# Tuning a minibinder against a GNAT family N-acetyltransferase

The target is a GNAT family N-acetyltransferase.

Target sequence: MSVVPRPAPLSDSVSPASDSHAPAASPNVHVRPAAVADAAWLASVSQASFVRHLHDYLTSAQPGVGRFWEVVLEHPASFPGRCFLVAETDEGERLGFADLTLVDPGLAHLSYICVVRAARGRGVARALLRAYLDRHPGVRGMRLDVFADNAPARALYDRLGFTIESTSTWWVTDVAPDRSAASAGVRFDGLHAARAWFETYGFGELTAVVGDSDVRFGRPSARVLRCFDVATLRQPAVVAAVLREFPEIDRVLVMASGDAPPPCALGDLRAVNHSLRMSTPEIRTRLELT

Starting binder sequence: MLTYEEVKKYKKEVEELIAEVRKEMGIEADKMSGFGGYFAMGNPDDQKPYLELNKILEALFKIKRALEKQEKEYEEAMEE

Here is the predicted structure of the unmutated complex.
Amino acid sequence: MSVVPRPAPLSDSVSPASDSHAPAASPNVHVRPAAVADAAWLASVSQASFVRHLHDYLTSAQPGVGRFWEVVLEHPASFPGRCFLVAETDEGERLGFADLTLVDPGLAHLSYICVVRAARGRGVARALLRAYLDRHPGVRGMRLDVFADNAPARALYDRLGFTIESTSTWWVTDVAPDRSAASAGVRFDGLHAARAWFETYGFGELTAVVGDSDVRFGRPSARVLRCFDVATLRQPAVVAAVLREFPEIDRVLVMASGDAPPPCALGDLRAVNHSLRMSTPEIRTRLELT
Amino acid sequence: MLTYEEVKKYKKEVEELIAEVRKEMGIEADKMSGFGGYFAMGNPDDQKPYLELNKILEALFKIKRALEKQEKEYEEAMEE
Repeated sequence: MSVVPRPAPLSDSVSPASDSHAPAASPNVHVRPAAVADAAWLASVSQASFVRHLHDYLTSAQPGVGRFWEVVLEHPASFPGRCFLVAETDEGERLGFADLTLVDPGLAHLSYICVVRAARGRGVARALLRAYLDRHPGVRGMRLDVFADNAPARALYDRLGFTIESTSTWWVTDVAPDRSAASAGVRFDGLHAARAWFETYGFGELTAVVGDSDVRFGRPSARVLRCFDVATLRQPAVVAAVLREFPEIDRVLVMASGDAPPPCALGDLRAVNHSLRMSTPEIRTRLELT
Repeated sequence: MLTYEEVKKYKKEVEELIAEVRKEMGIEADKMSGFGGYFAMGNPDDQKPYLELNKILEALFKIKRALEKQEKEYEEAMEE
């Protein structure tokens, strides 16, 4: 049972290897639930935490994500099990945040843990995780997705007892509208609502209807269309219909297990990122020891 | 060989199964969407339940189309 996971943020959440000799939390680091007023700051830290060339593939890097997180924070009953925590000083200086979702009674998914650059080395990431676990006494395990090249984050997760469960590759091909392409028999559910959503947040979803079948897509940004199903890469008429409605899309993204590119009729695929699914069954024990 | 009445009966049963599978797919889609955590987040492992249901749905539509073809053949024979 899973919620939609997010990649863990690049590098800003991890102290260097020498962090092991200074385990005590800074006395001026306190953790609280996020408030609606924090949403713009959460978005700003999230955008700063990812390398720029990946921004088009990440909803959390889009300019509208702060507006969406305001909605999440204003309506907690509509987002059951989702929790944003903020680390701050006594003076109210914000140091970092974590975004977690309870996916099972005993398992939490860590979507983001971000520490501002000036606050690294003060135990902020550990304080955020400890505060989460204190608020969720039934949680034993934790899982996350991390970019393979995020060595500082991986070092932290290794110390916390996380192990790699699977790998995925982010495959991209360039596309362009082809108004002569056949797209007969492709309709869209809720096209106007999908446009309004995208205009509000800068990301969204889209559902094409082909005969009696739905084909779901993500739009992580204005220029990128994500196929959730690798089989959609072999349906160029469906993709052409999407590009006719959203001609600003210039790339298709798919995330697939392992390192082999899936079959694709849209163009040549290139790898732009590698991600690791990591987990631990015993987050509490390891967090207390480190 | 199925009779005309059996074709109509099984078509209705397949339509009911399609509706049940669509309902379960909606539940799985809501989990994946996470209220705006969609896109960049969809680890392929988390999408498996939805994609497996989609394969079942595709098979049910193939069966429905075969029954519709038989239904049409009976109805054309009746019109002669």

All structures and binding outcomes here are computed predictions, and none has been measured.

## Step 1: Tyr38→Lys

Binder Tyr38 sits in the loop between the two helices and rests against target Trp197 and Glu205. Tyr38→Lys leaves the design a weaker binder in the prediction, with no reliable placement on the target. Lysine could in principle pair with the glutamate, but a flexible, charged chain is probably a poor substitute for a broad ring. The starting design remains the baseline.

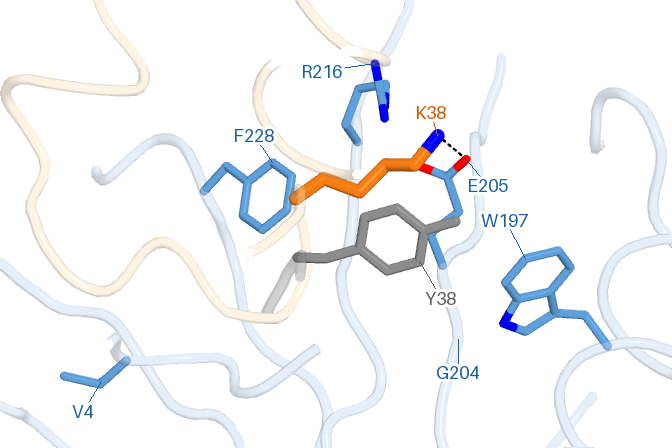
Binder Tyr38→Lys, with the old side chain in gray, the new one in orange, and target residues including Trp197 and Glu205 in blue. Throughout, dashed lines are the polar contacts of just the one model drawn; the text goes by what most predictions agree on, which may be fewer bonds.

## Step 2: Ala29→Asp

Ala29, in the binder's first helix, has no steady contact with the target. The Ala29→Asp change seems to hurt predicted binding badly and is dropped. No dependable bound structure emerges, so contacts cannot explain the loss. Aspartate favors helices much less than alanine does, which may contribute.

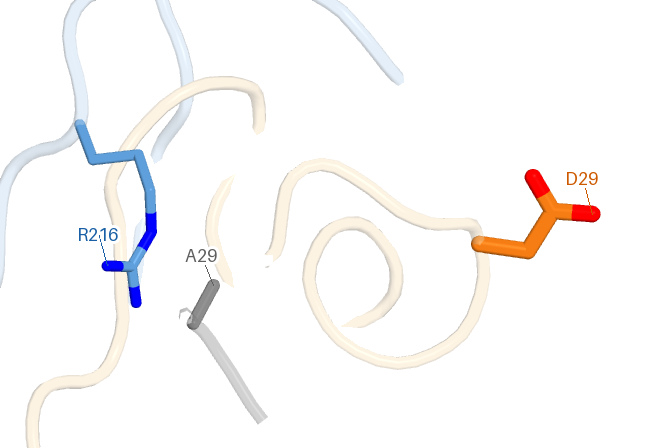
Ala29→Asp laid onto the baseline pose, beside target Arg216.

## Step 3: Tyr38→Phe

This edit removes the hydroxyl from the binder ring that lies against target Trp197 and Glu205. The thing to know about Tyr38→Phe is that it leaves the predicted interaction about as strong as before. The binder shifts, and the ring now meets target Thr59 and Phe203. Taken with the lysine result, this suggests that the ring matters more than its hydroxyl. The baseline keeps tyrosine.

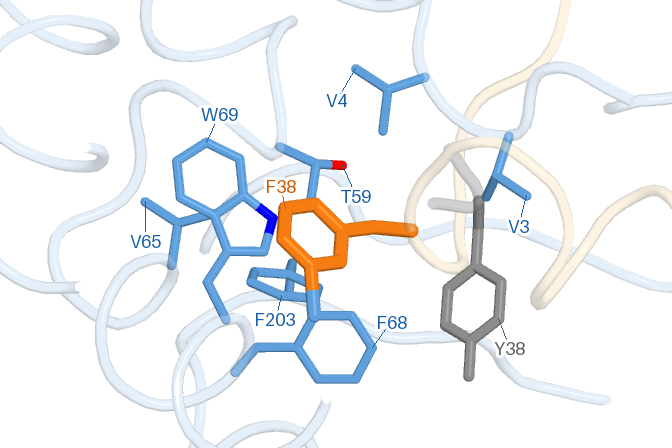
Tyr38→Phe among target residues including Thr59, Phe68 and Phe203.

## Step 4: Met32→Val + Ser33→Ile

Binder Met32, at the end of the first helix, only grazes target Arg216, while its loop neighbor Ser33 brushes target Glu205 and Arg216. As a result of the two edits, predicted affinity falls sharply, and neither is kept. The model cannot place this variant with confidence. Two branched, nonpolar side chains may suit this charged patch poorly, though either edit alone could be responsible.

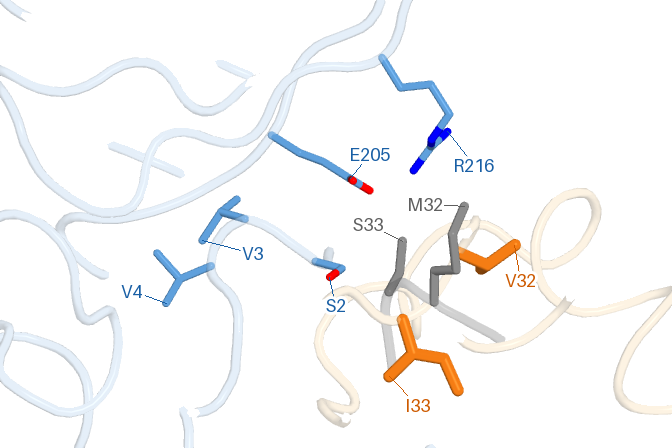
Met32→Val + Ser33→Ile, with target residues including Val3, Glu205 and Arg216.

## Step 5: Lys31→Gln

Lys31 lies in the binder's first helix and has no consistent partner on the target. The model says Lys31→Gln greatly weakens the interface, leaving no convincing bound arrangement. The edit removes a positive charge, but no lost contact accounts for so large an effect. Lysine stays in the baseline.

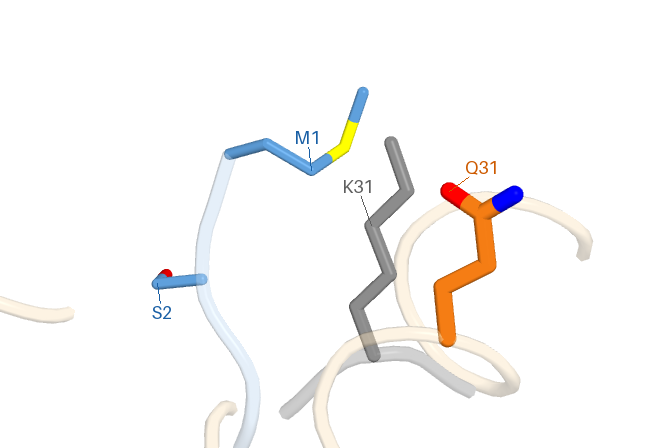
Lys31→Gln overlaid on the baseline pose, with target Met1 and Ser2.

## Step 6: Pro44→Leu + Asp46→Met

At the start of the binder's second helix, Pro44 nestles against target Ser168, Met255 and Ala256. Binder Asp46 forms salt bridges with target Arg143 and Arg277, despite lying near the like-charged target Asp145. The pair of edits leaves a much weaker predicted binder and is discarded.

The variant finds no trustworthy pose. Methionine cannot replace the salt bridges, and leucine lacks the rigid ring that suits proline to the start of a helix. Either loss could explain the result.

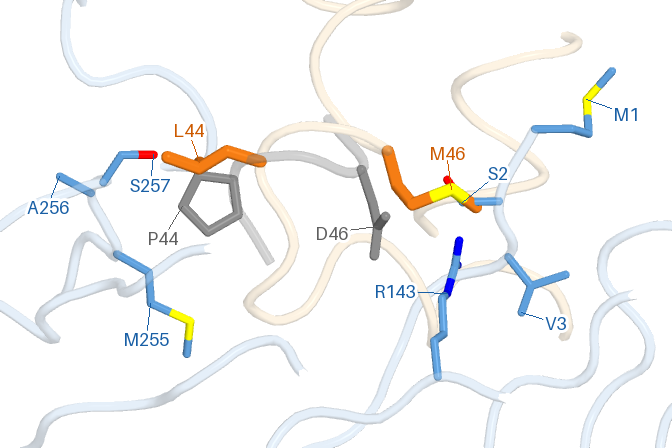
Pro44→Leu + Asp46→Met laid onto the baseline pose, with target residues including Arg143, Met255 and Ala256.

## Step 7: Phe39→Gly + Leu57→Lys

Phe39, in the binder's loop, leans on target Thr59, while Leu57, in the binder's second helix, makes no lasting contact. The double change seems to help predicted binding, and both edits enter the baseline.

Binder Lys57 forms a salt bridge with target Asp214, and Gly39 has no steady partner. The binder also moves, bringing its Tyr38 against target Val103 and His109 and breaking the hydrogen bond from its Arg22 to the backbone of target Asp212. The new charge pair is a plausible source of the gain, but glycine may also let the loop settle differently.

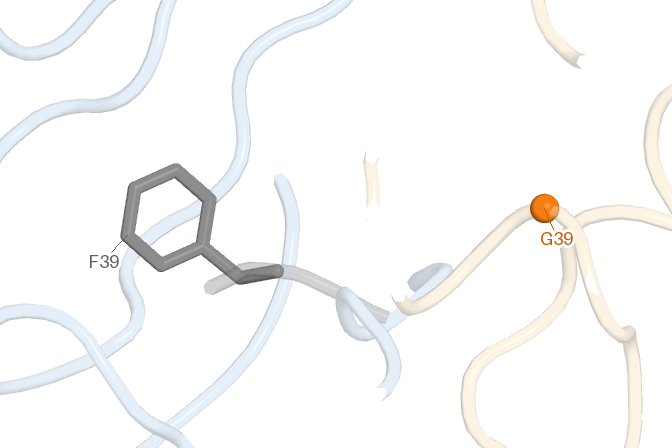
Phe39→Gly, with the previous binder laid onto the new pose and no target residue close enough to draw.

## Step 8: Asp45→Phe + Phe61→Tyr

In the binder's second helix, Asp45 hydrogen-bonds to target Ser166, and Phe61 lies against target Asp212. The thing to know about this pair is that it weakens the modelled interaction, so the baseline stands.

In a shifted pose, binder Phe45 meets target Thr101 and Val103, while Tyr61 stays on target Asp212. Binder Tyr38 leaves target Val103 and His109 for Glu205. Trading a hydrogen bond for a bulky ring may disturb the loop's fit, although the added hydroxyl at position 61 cannot be ruled out.

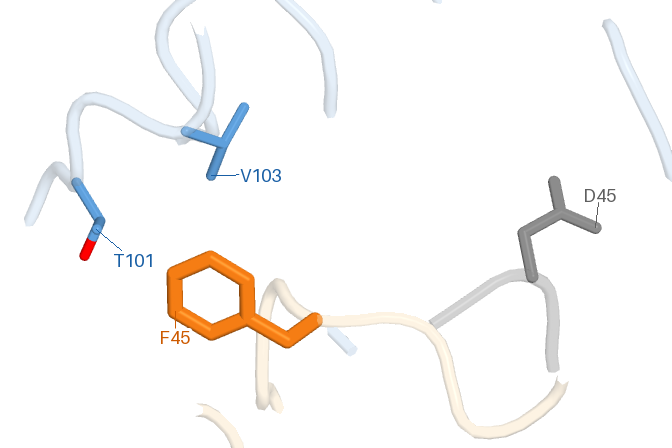
Asp45→Phe beside target Thr101 and Val103, with the baseline binder laid onto the new pose.

## Step 9: Gly37→Trp + Arg65→Tyr

Gly37, in the binder's loop, has no regular target contact, and Arg65, in its second helix, forms a salt bridge with target Asp212. After both edits, computed affinity roughly holds, and neither is carried forward.

Binder Trp37 lies against target Phe79, Pro80 and Thr101 and makes a backbone hydrogen bond to that threonine. However, the salt bridge is gone, and the repositioned binder loses the backbone bond from its Gly42 to target Arg226. Gains and losses may simply cancel.

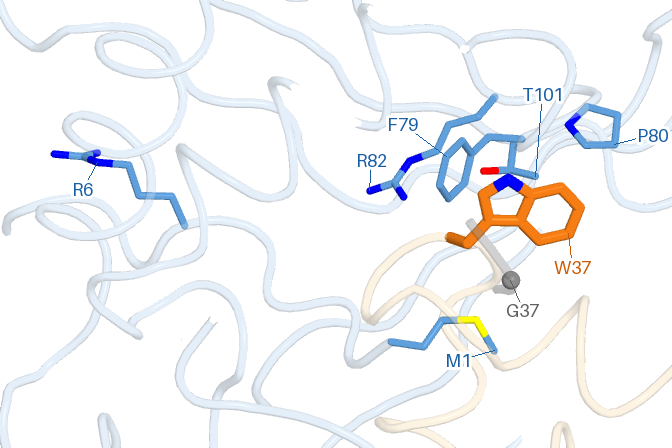
Gly37→Trp, with target residues including Phe79, Pro80 and Thr101.

## Step 10: Ser33→Val + Asn54→Gln

Binder Ser33 lightly touches target Ser2 in the current baseline. Asn54, in the binder's second helix, hydrogen-bonds to target Ser213 and the backbone of Asp214. The model says these edits leave the strength of the interface essentially intact, and the baseline is unchanged.

Binder Gln54 keeps only the backbone bond, and Val33 skims target Phe68 and Phe79. The pose adjusts, and new contacts, such as a backbone bond from binder Met41 to target Arg226, may offset those lost.

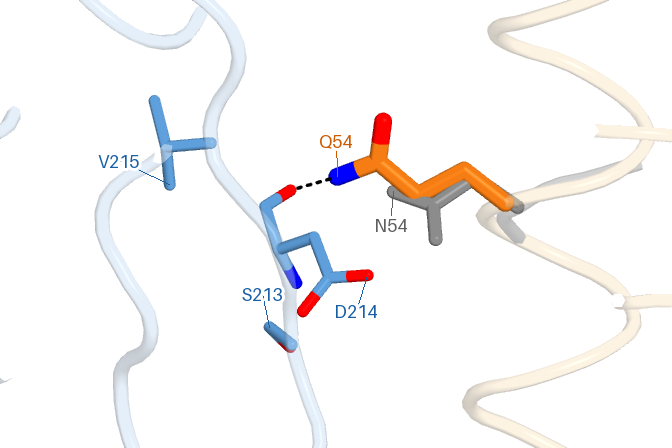
Asn54→Gln beside target Ser213, Asp214 and Val215.

## Step 11: Phe35→Tyr + Asp46→Lys

Phe35, in the binder's loop, sits among target Met1, Phe68, Phe79 and Trp197, while binder Asp46 pairs with target Arg143 and Arg277. These edits leave a binder that is expected to be far weaker, and both are rejected.

No credible complex is predicted. Lysine would put a positive charge beside the arginines, and tyrosine would push a hydroxyl into a largely nonpolar cluster. Both are plausible costs that this step cannot separate.

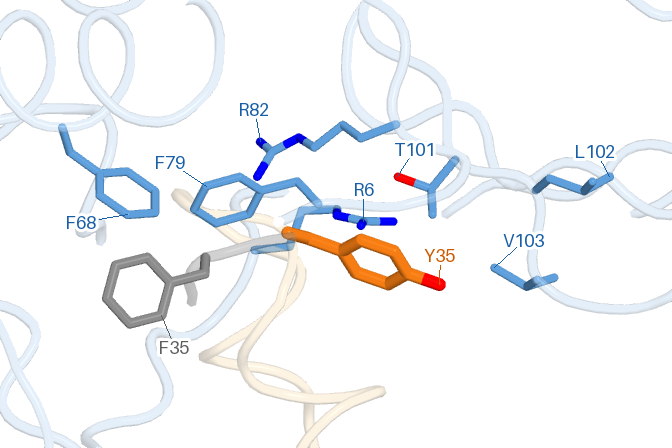
Phe35→Tyr overlaid on the baseline pose, with target residues including Phe68, Phe79 and Arg82.

## Step 12: Met32→Thr

Binder Met32 makes only glancing contact with target Glu205 and Arg216. The Met32→Thr change seems to help greatly in the prediction and joins the baseline.

Binder Thr32 hydrogen-bonds to target Arg216 through both backbone and side chain. As the pose shifts, binder Gly34 gains backbone bonds to target Thr59 and Glu205, and binder Met25 reaches target Asp214. Some contacts go, including the bond from binder Asn43 to target Asp145. Threonine resembles the valine of step 4 in shape, so its hydroxyl may be the difference, but that step had a second edit and another baseline.

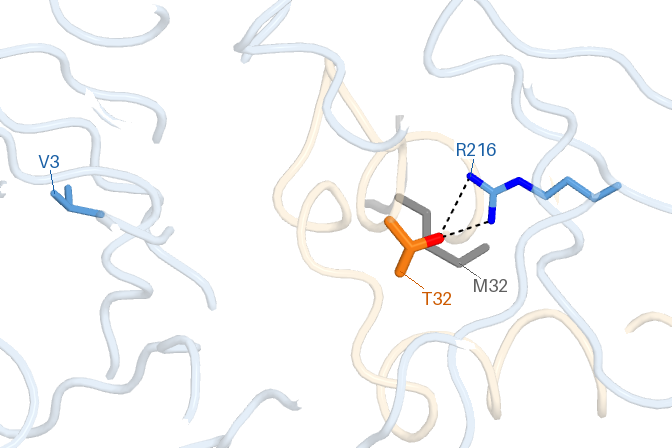
Met32→Thr, with target Val3 and Arg216.

## Step 13: Gln47→Tyr + Lys57→Leu

Gln47, in the binder's second helix, hydrogen-bonds to target Arg216 and rests on Phe228. Binder Lys57 pairs with target Asp214 and bonds to the backbone of Asp212. As a result of the two edits, modelled affinity drops steeply, and the baseline is retained.

Binder Tyr47 lies against target Arg226 and Phe228 without the hydrogen bond, and Leu57 scarcely reaches target Asp212. Binder Tyr38 gains packing in the altered pose, but this apparently cannot replace the lost polar links.

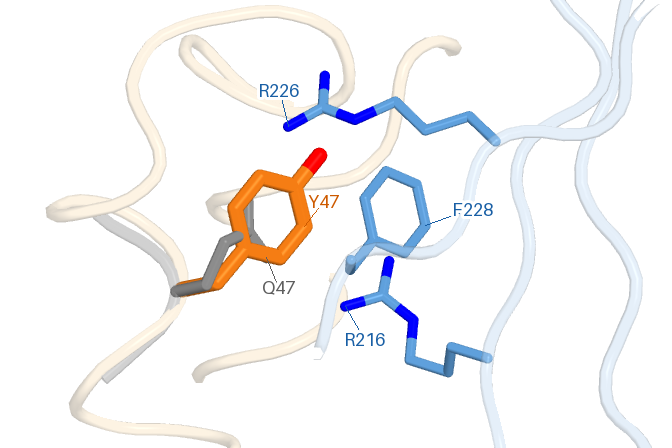
Gln47→Tyr among target Arg216, Arg226 and Phe228.

## Step 14: Ala29→Gln + Lys57→Leu

Binder Ala29 now makes a backbone hydrogen bond to target Arg216, and binder Lys57 engages target Asp212 and Asp214. The model says this pair severely weakens the interface, so neither edit is adopted.

Binder Gln29 keeps the backbone bond and adds a hydrogen bond to target Glu205. However, Leu57 gives up the lysine's polar contacts, and the shifted binder loses backbone bonds from its Gly34 and Phe35. Lys57→Leu is shared with step 13, making it the likelier culprit, though it is never tested alone.

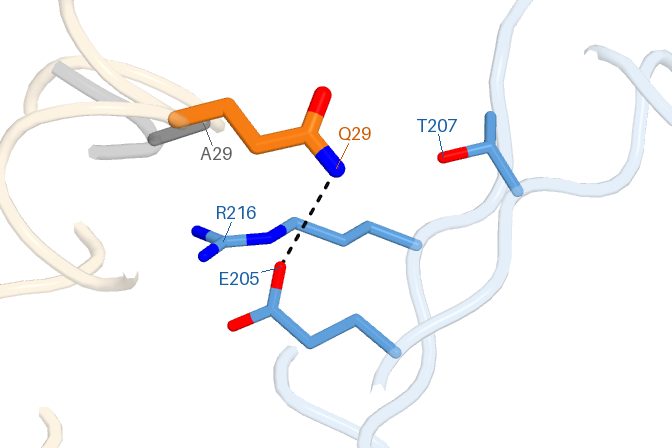
Ala29→Gln, with target Glu205, Thr207 and Arg216.

## What this target wants from a binder

The best design overall comes from step 12. It carries Met32→Thr + Phe39→Gly + Leu57→Lys and is predicted to bind far better than the start.

Final sequence: MLTYEEVKKYKKEVEELIAEVRKEMGIEADKTSGFGGYGAMGNPDDQKPYLELNKIKEALFKIKRALEKQEKEYEEAMEE

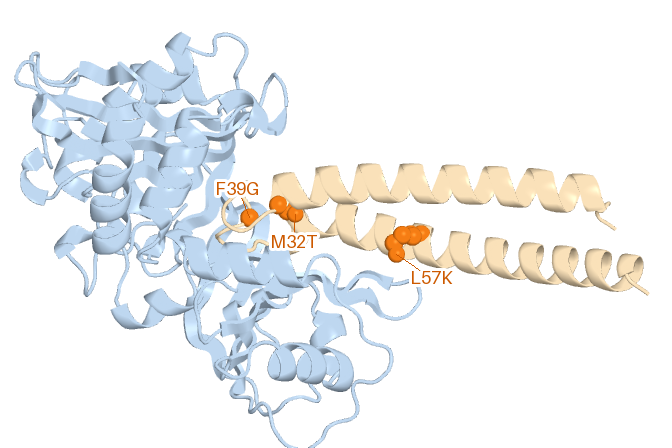
The whole final complex, with the target pale blue, the binder pale orange, and side chains that differ from the start as orange spheres.

The predictions favor matching the target's charged residues with polar partners. The clearest case is a small hydrogen-bonding side chain, threonine, at binder position 32, facing target Arg216. Paired edits also support a positive residue at binder position 57 for target Asp214, an acidic one at 46 for target Arg143 and Arg277, and, less firmly, glutamine at 47 for target Arg216.

In the binder's loop, the predictions favor an aromatic ring at 38 and probably a nonpolar ring at 35, against target Phe68, Trp197 and Phe203. Backbone hydrogen bonds from binder Gly34 and Gly39 also hold this loop in the final model, while binder Pro44 fits against target Ser168 and Ala256.

On the binder, the predictions argue against lysine at 38, aspartate at 29 and glutamine at 31, even though the last two replace residues with no steady contact at the start. They also counsel caution in trading polar links at 45, 46, 47 or 57 for hydrophobic bulk, since every variant that does so has weaker predicted binding.